Biochemist: A tryptophan, with its broad indole ring, sits on a strand of the site in this DUF2917 domain-containing protein from Roseateles. The binder is a nanobody, numbered sequentially along its chain.

Target: MDSTITRTEITALPGSQRQQLELPASAASQLLKLRPGQRLLVQVSQGCLWLTRDGHLDDIFLPRGAQLQLQQAGNYRLGAFGPADAAVITSAL

Starting nanobody: QVQLQESGGGLVQPGGSLRLSCAASGTFSSNSLLGWYRQAPGKERELVASIASSGVTAYAESVEGRFTISRDNVKNTLYLQMNSLKPEDTAMYYCRDIYYDSWGQGTQVTVSS

A model of the two together, with the target as the first chain:
Amino acid sequence: MDSTITRTEITALPGSQRQQLELPASAASQLLKLRPGQRLLVQVSQGCLWLTRDGHLDDIFLPRGAQLQLQQAGNYRLGAFGPADAAVITSAL
Amino acid sequence: QVQLQESGGGLVQPGGSLRLSCAASGTFSSNSLLGWYRQAPGKERELVASIASSGVTAYAESVEGRFTISRDNVKNTLYLQMNSLKPEDTAMYYCRDIYYDSWGQGTQVTVSS
Repeated sequence: MDSTITRTEITALPGSQRQQLELPASAASQLLKLRPGQRLLVQVSQGCLWLTRDGHLDDIFLPRGAQLQLQQAGNYRLGAFGPADAAVITSAL
Repeated sequence: QVQLQESGGGLVQPGGSLRLSCAASGTFSSNSLLGWYRQAPGKERELVASIASSGVTAYAESVEGRFTISRDNVKNTLYLQMNSLKPEDTAMYYCRDIYYDSWGQGTQVTVSS
């Protein structure tokens, strides 16, 4: 049975669109769905990012100023790591 | 989903120690990020410490060096060792599985002479 808990789903958009994603330290993780063929640059603008891909990769931690290119389709979860709120900028590649 | 239950809180004198435990009803996800949070009366809930499945940890500045988070994936239990306790550590302490956004019901820690 599907839970009553609702997570904000963010679908990567084609093109060069940039999006800012706020990740409060006490908030639920956010789901980022990457479709096949899509590539996304994730840049950490505040705090420290915790990122994981459902069913595949181990946890990834990125401090402020770091970036990561996502190239494999799947559902990613993003949240703050540690006590500070985090924020990321995502850019379609 | 996972259900979480905290234990180990109580009344302790300043400078004392306590060890909190958080038992899970199921297996923690391999992707789980787990945390201890606390909330004092009239204040917002704050992260105290977090630990990833890889063992990487983070701590609030106010507790770093005094508190240690750890996890036992065989027993599906999260721990918080609290040393050198201060009156300002008085709060209800909650464990959380951040991946599932699941919270325990809390255990009270009171640091008072």

Structural biologist: That is the target's W50, and the site also takes in F61, F81 and several loops. All the structures and binding outcomes here come from a model; none is measured. Each variant is made from the best design so far, the incumbent, and compared with it.

Biochemist: What does R96Q do, in the nanobody's CDR3?

Structural biologist: R96 hydrogen-bonds to the backbone of the target's S26 and A27. The variant comes out behind in the prediction. The model cannot place it reliably, but shorter, uncharged glutamine may serve those carbonyls less well.

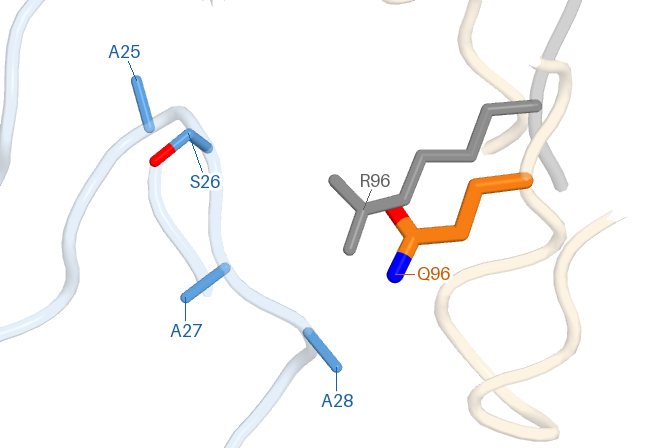
R96Q near the target's A25 to A28, with the old side chain gray, the new one orange and target residues blue. In every panel, a dashed line is a polar contact in that particular model; only those that persist from model to model count as bonds in the text.

Biochemist: And I98Y, in the same loop?

Structural biologist: I98 only grazes the target's R7 and S29. Tyrosine scores below the incumbent. Its pose is uncertain, so the contacts offer no explanation.

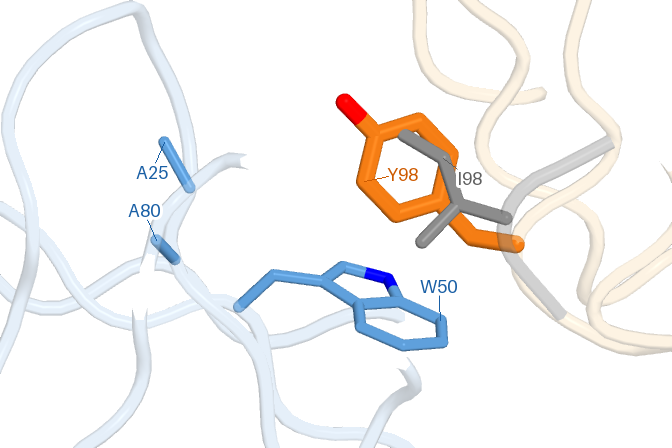
I98Y with the target's A25, W50 and A80.

Biochemist: How about S50D with A58S, in CDR2?

Structural biologist: The binder's S50 brushes the target's F81 and G82, and A58 rests against F81. Together the mutations are expected to hurt. No dependable pose emerges. Added polarity beside a phenyl ring could be costly, but neither mutation can be singled out.

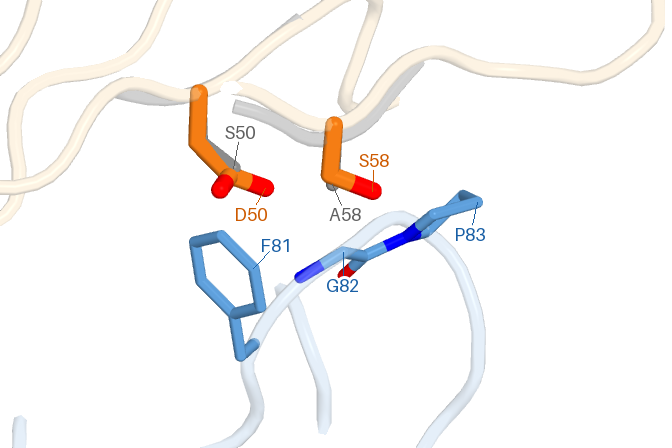
S50D and A58S laid onto the earlier design's pose, by the target's F81, G82 and P83.

Biochemist: What happens with N31W, in CDR1?

Structural biologist: N31 lies against the target's T52 and hydrogen-bonds to it. This variant falls far behind in the prediction. The model finds no convincing placement; a bulky indole probably cannot stand in for a small polar amide here.

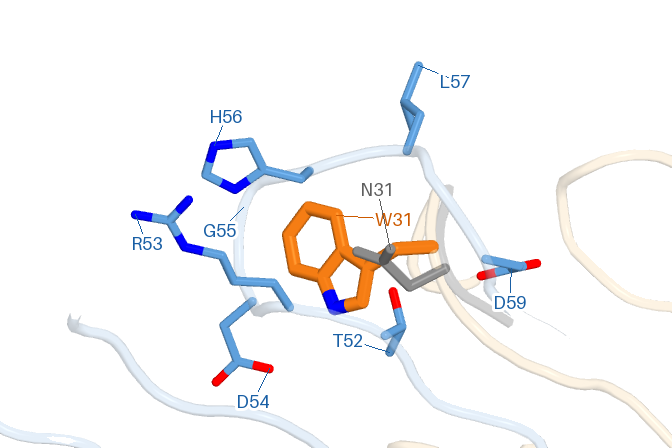
N31W among the target's T52 to L57 and D59.

Biochemist: Take S30I in CDR1 together with D101G in CDR3.

Structural biologist: S30 has no consistent partner, while D101 leans on the target's A28. The pair scores above the starting design and becomes the incumbent. I30 meets the target's G55 and L57, and G101 just skims I5, R7 and A28. The binder's R96 now packs against the target's A27, and I98 against A28, with a backbone-to-backbone hydrogen bond to S29, though Y99 stops packing on T52. New hydrophobic contact or a resettled CDR3 could be responsible; the credit cannot be divided.

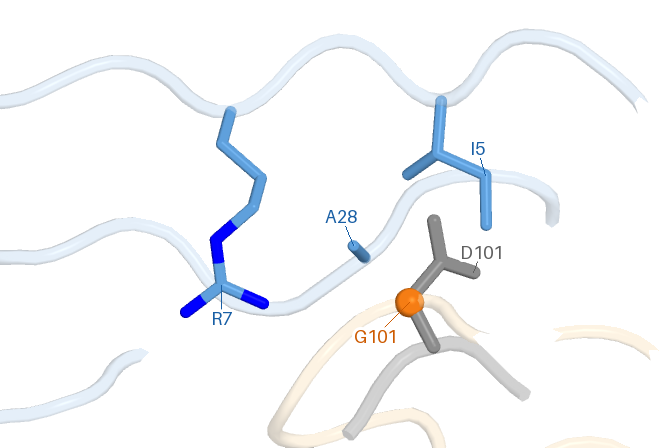
D101G beside the target's I5, R7 and A28.

Biochemist: What about L33Y, in CDR1?

Structural biologist: L33 sits against the target's W50 and F81. With tyrosine, the design is predicted to bind much more tightly, and it takes over as incumbent. Y33 keeps both aromatic neighbours and adds a hydrogen bond to the backbone of the target's G82. The ring seems to suit that surface while carrying its hydroxyl to a polar partner.

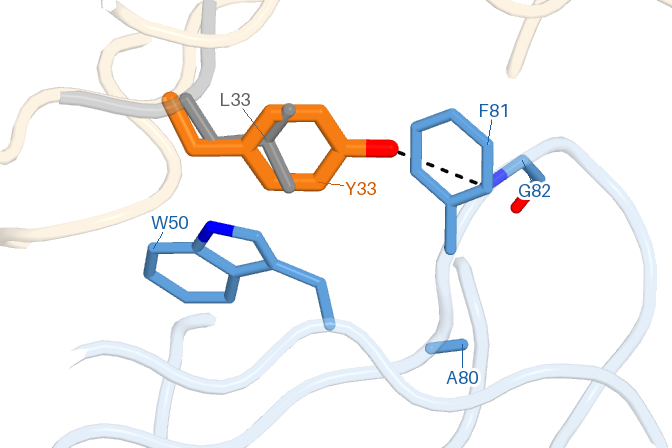
L33Y with the target's W50, A80, F81 and G82.

Biochemist: And T57I, in CDR2?

Structural biologist: T57 makes only glancing contact with the target's F81. The variant scores about level with the incumbent, which stays. Isoleucine is just as peripheral, so its extra hydrophobicity probably has little to work on.

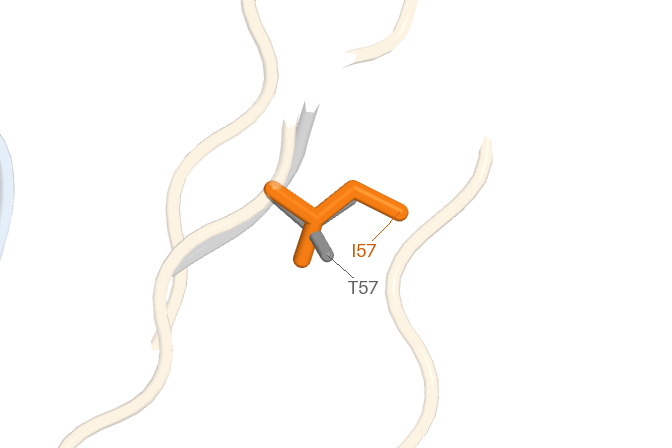
T57I, with no target residue close enough to draw.

Biochemist: Suppose Y33L is combined with V56I in CDR2.

Structural biologist: Y33 touches the target's W50 and F81 and bonds to G82; V56 lies against F61 and F81. The combination is far inferior by the score. Both replacements keep the packing, but the G82 bond is gone. The earlier comparison of leucine and tyrosine suggests Y33L could account for this, leaving the effect of V56I unknown.

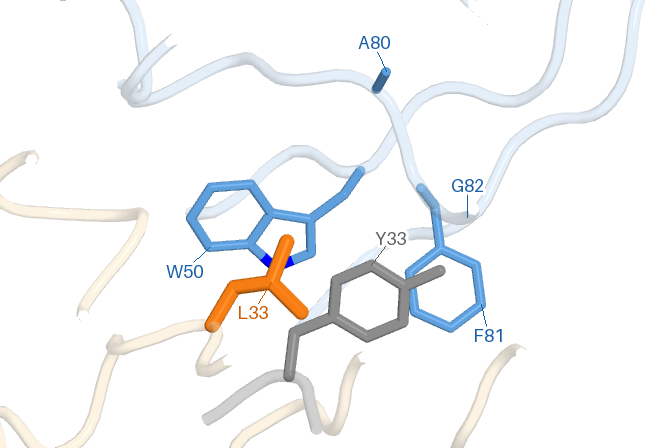
Y33L beside the target's W50 and A80 to G82.

Biochemist: What does Y33F do?

Structural biologist: It removes just the hydroxyl that reaches the target's G82 backbone. The variant scores far below the incumbent. F33 still packs against the target's W50 and F81, which suggests that the hydrogen bond supplies much of tyrosine's advantage in this pose.

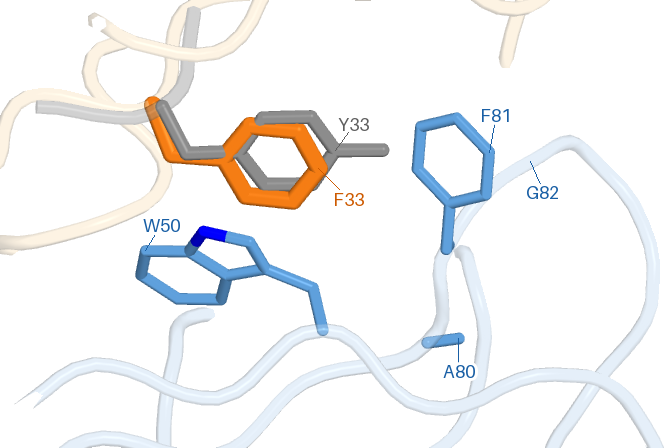
Y33F against the target's W50, A80, F81 and G82.

Biochemist: Consider A52M in CDR2 with Y99H in CDR3.

Structural biologist: The binder's A52 touches the target's F61. Y99 packs against the target's D54 and R77, hydrogen-bonds to D54, and bonds through its backbone to S29. These mutations are expected to hurt badly. M52 contacts the target's W50, D59 and F81 instead. H99 keeps S29, touches W50 and R77 and bonds to R77, but loses D54. The binder's N31 also lets go of the target's D54 and G55, and V56 leaves F61. Either mutation might cause that disruption.

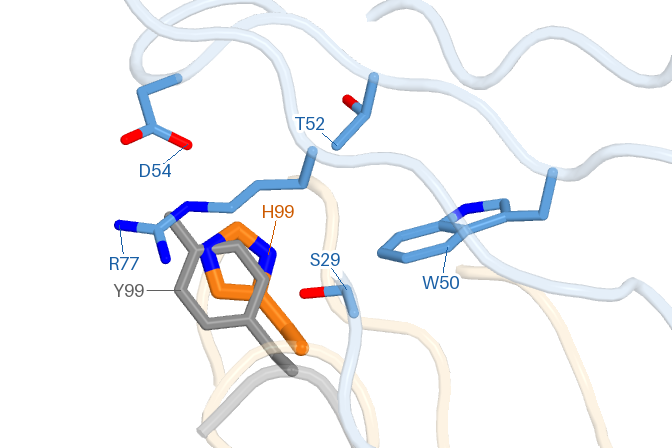
Y99H with the target's S29, W50, T52, D54 and R77.

Biochemist: How does N31T fare?

Structural biologist: In the incumbent, N31 hydrogen-bonds to the target's T52 and G55 backbone and packs against T52 and D54. Threonine is predicted to bind much more weakly. It merely brushes the target's W50, G55 and H56. With tryptophan also unfavorable, the position appears to need asparagine's particular reach and bonding geometry.

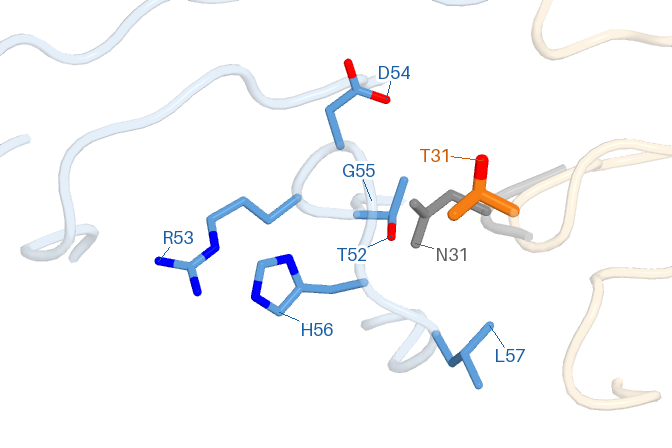
N31T alongside the target's T52 to L57.

Biochemist: And R96Y?

Structural biologist: R96 now bonds to the target's S26 backbone and rests on A27. The variant comes out far behind in the prediction. Y96 holds no lasting target contact, and the binder's N31 stops packing on the target's D54. A rigid ring is probably a poor substitute for arginine's flexible, charged arm.

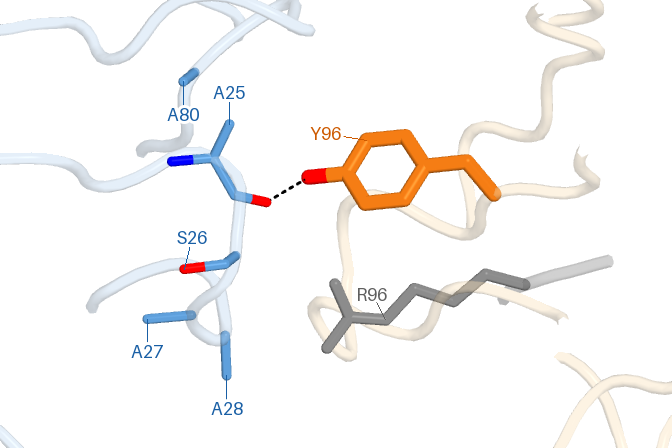
R96Y near the target's A25 to A28 and A80.

Biochemist: What does Y99H do by itself?

Structural biologist: It replaces the tyrosine that contacts the target's S29, D54 and R77. Even alone, it scores far below the incumbent. H99 retains the S29 bond and packs against and bonds to R77, but again misses D54. The binder's N31 gains a bond to the target's D54 while losing its packing there and its bonds to T52 and G55. Tyrosine's longer reach may organize this whole polar patch. The earlier pair's setback therefore need not involve A52M.

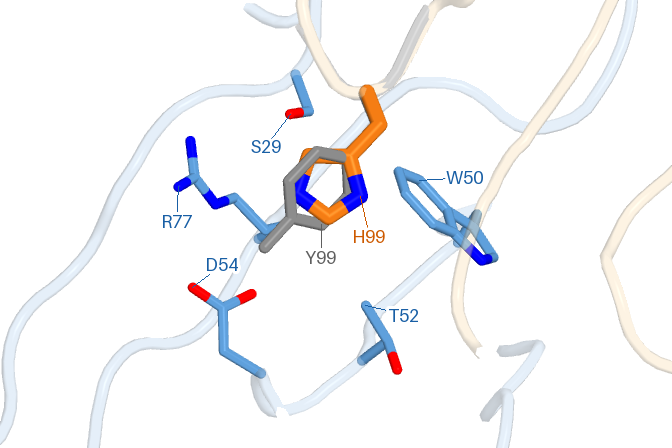
Y99H among the target's S29, W50, T52, D54 and R77.

Biochemist: How about I98K?

Structural biologist: I98 packs against the target's A28 and pairs backbone to backbone with S29. Lysine is far inferior by the score. Yet it keeps those contacts and adds hydrogen bonds to S29 and the backbone of A25 and A27. The contacts do not explain the result, though partly burying a charge near the binder's R96 might be costly.

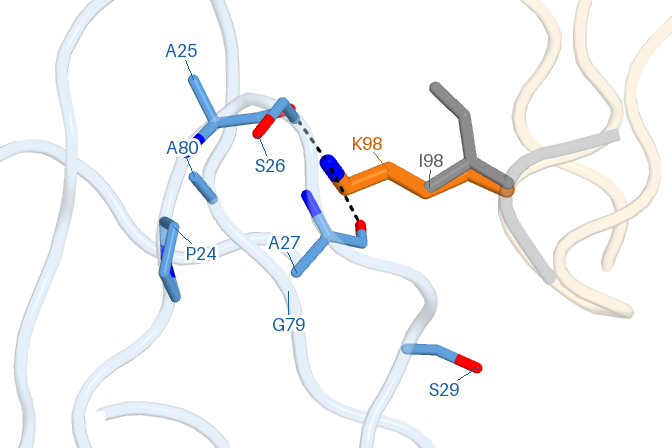
I98K with the target's P24 to A27, S29, G79 and A80.

Biochemist: Take Y33L with Y100T in CDR3.

Structural biologist: Y33 has its contacts with the target's W50, F81 and G82, while Y100 scarcely meets A28. The pair is predicted to bind far more weakly. L33 keeps the packing without the G82 bond, T100 remains marginal, and the binder's N31 loses its packing against the target's D54. Losing Y33 is probably enough, so Y100T cannot be judged separately.

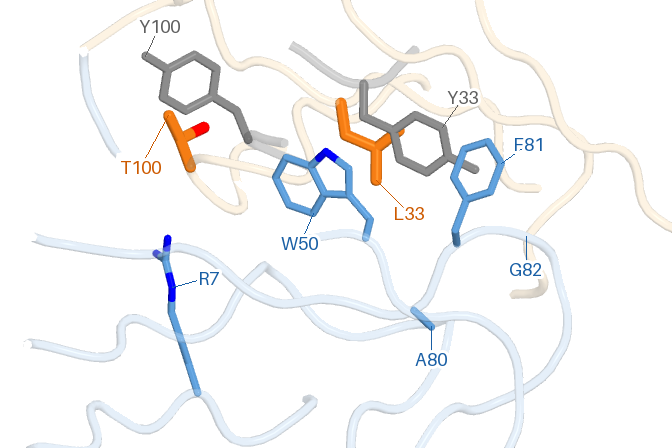
Y33L and Y100T with the target's R7, W50 and A80 to G82.

Biochemist: What about R96I?

Structural biologist: That changes the arginine on the target's S26 and A27. It is expected to hurt a great deal. I96 only grazes S26, and its side chain cannot hydrogen-bond. Together, glutamine, tyrosine and isoleucine suggest that this loop favors a long, positively charged donor.

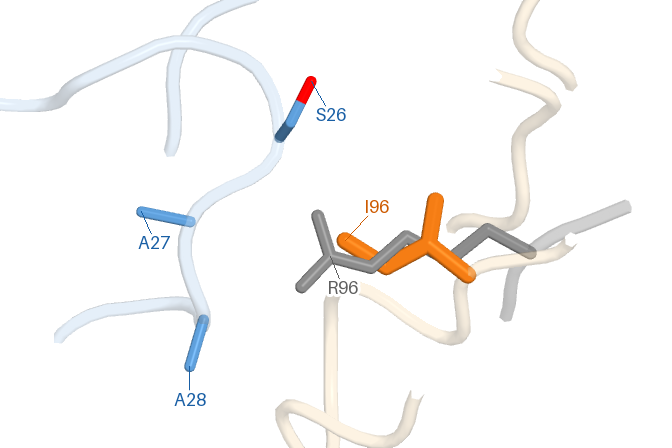
R96I beside the target's S26, A27 and A28.

Biochemist: And Y33T?

Structural biologist: Again the old residue is the tyrosine touching the target's W50, F81 and G82. Threonine comes out behind in the prediction, though less severely than phenylalanine, and the pose shifts. T33 bonds to the target's W50 and D59 and packs against W50 and F61. In the framework, Y37 gains a bond to the target's F81 backbone, and Y37 and R45 meet P83. The binder's N31, however, loses the target's T52 and its packing on D54. The new arrangement may partly compensate for the missing G82 bond.

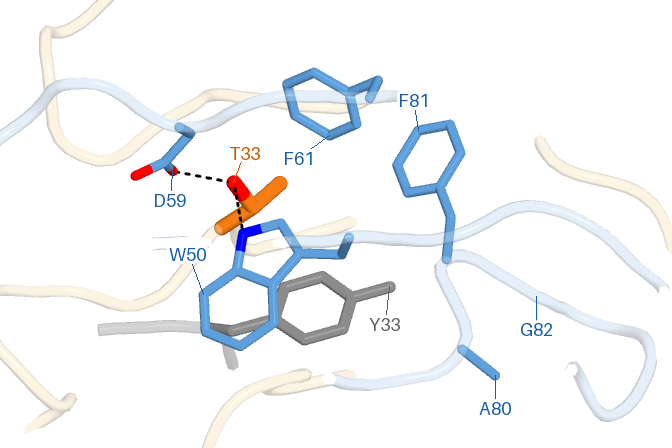
Y33T with the target's W50, D59, F61 and A80 to G82.

Biochemist: Which design stands best overall?

Structural biologist: The one carrying S30I, L33Y and D101G. It scores far above the start, and its predicted interface is moderately confident.

Its sequence: QVQLQESGGGLVQPGGSLRLSCAASGTFSINSYLGWYRQAPGKERELVASIASSGVTAYAESVEGRFTISRDNVKNTLYLQMNSLKPEDTAMYYCRDIYYGSWGQGTQVTVSS

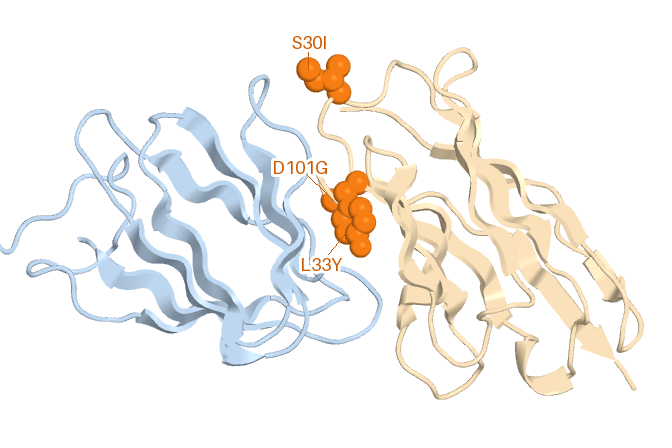
The whole final complex, with the target pale blue, the binder pale orange and the side chains that differ from the start as orange spheres.

Biochemist: So what does this target want from a binder?

Structural biologist: The predictions favor tyrosine at binder position 33, covering the target's W50 and F81 and bonding to the G82 backbone. They favor N31 and Y99 for the polar patch around the target's T52, D54, G55 and R77, and R96 and I98 along its S26 to S29 loop. I30 and G101 are supported only as a pair.

The binder's A52, V56, A58 and L47 provide nonpolar contact across the target's F61 and F81 to P83, while Y37 bonds to the target's A25 and S53 to D59, though none is tested alone. Binder position 57 tolerates threonine or isoleucine.

The predictions argue against removing the hydroxyl at binder position 33, resizing N31, shortening Y99, replacing R96 with a neutral residue, or putting lysine or tyrosine at 98. Extra hydrogen bonds alone are no guarantee of tighter predicted binding.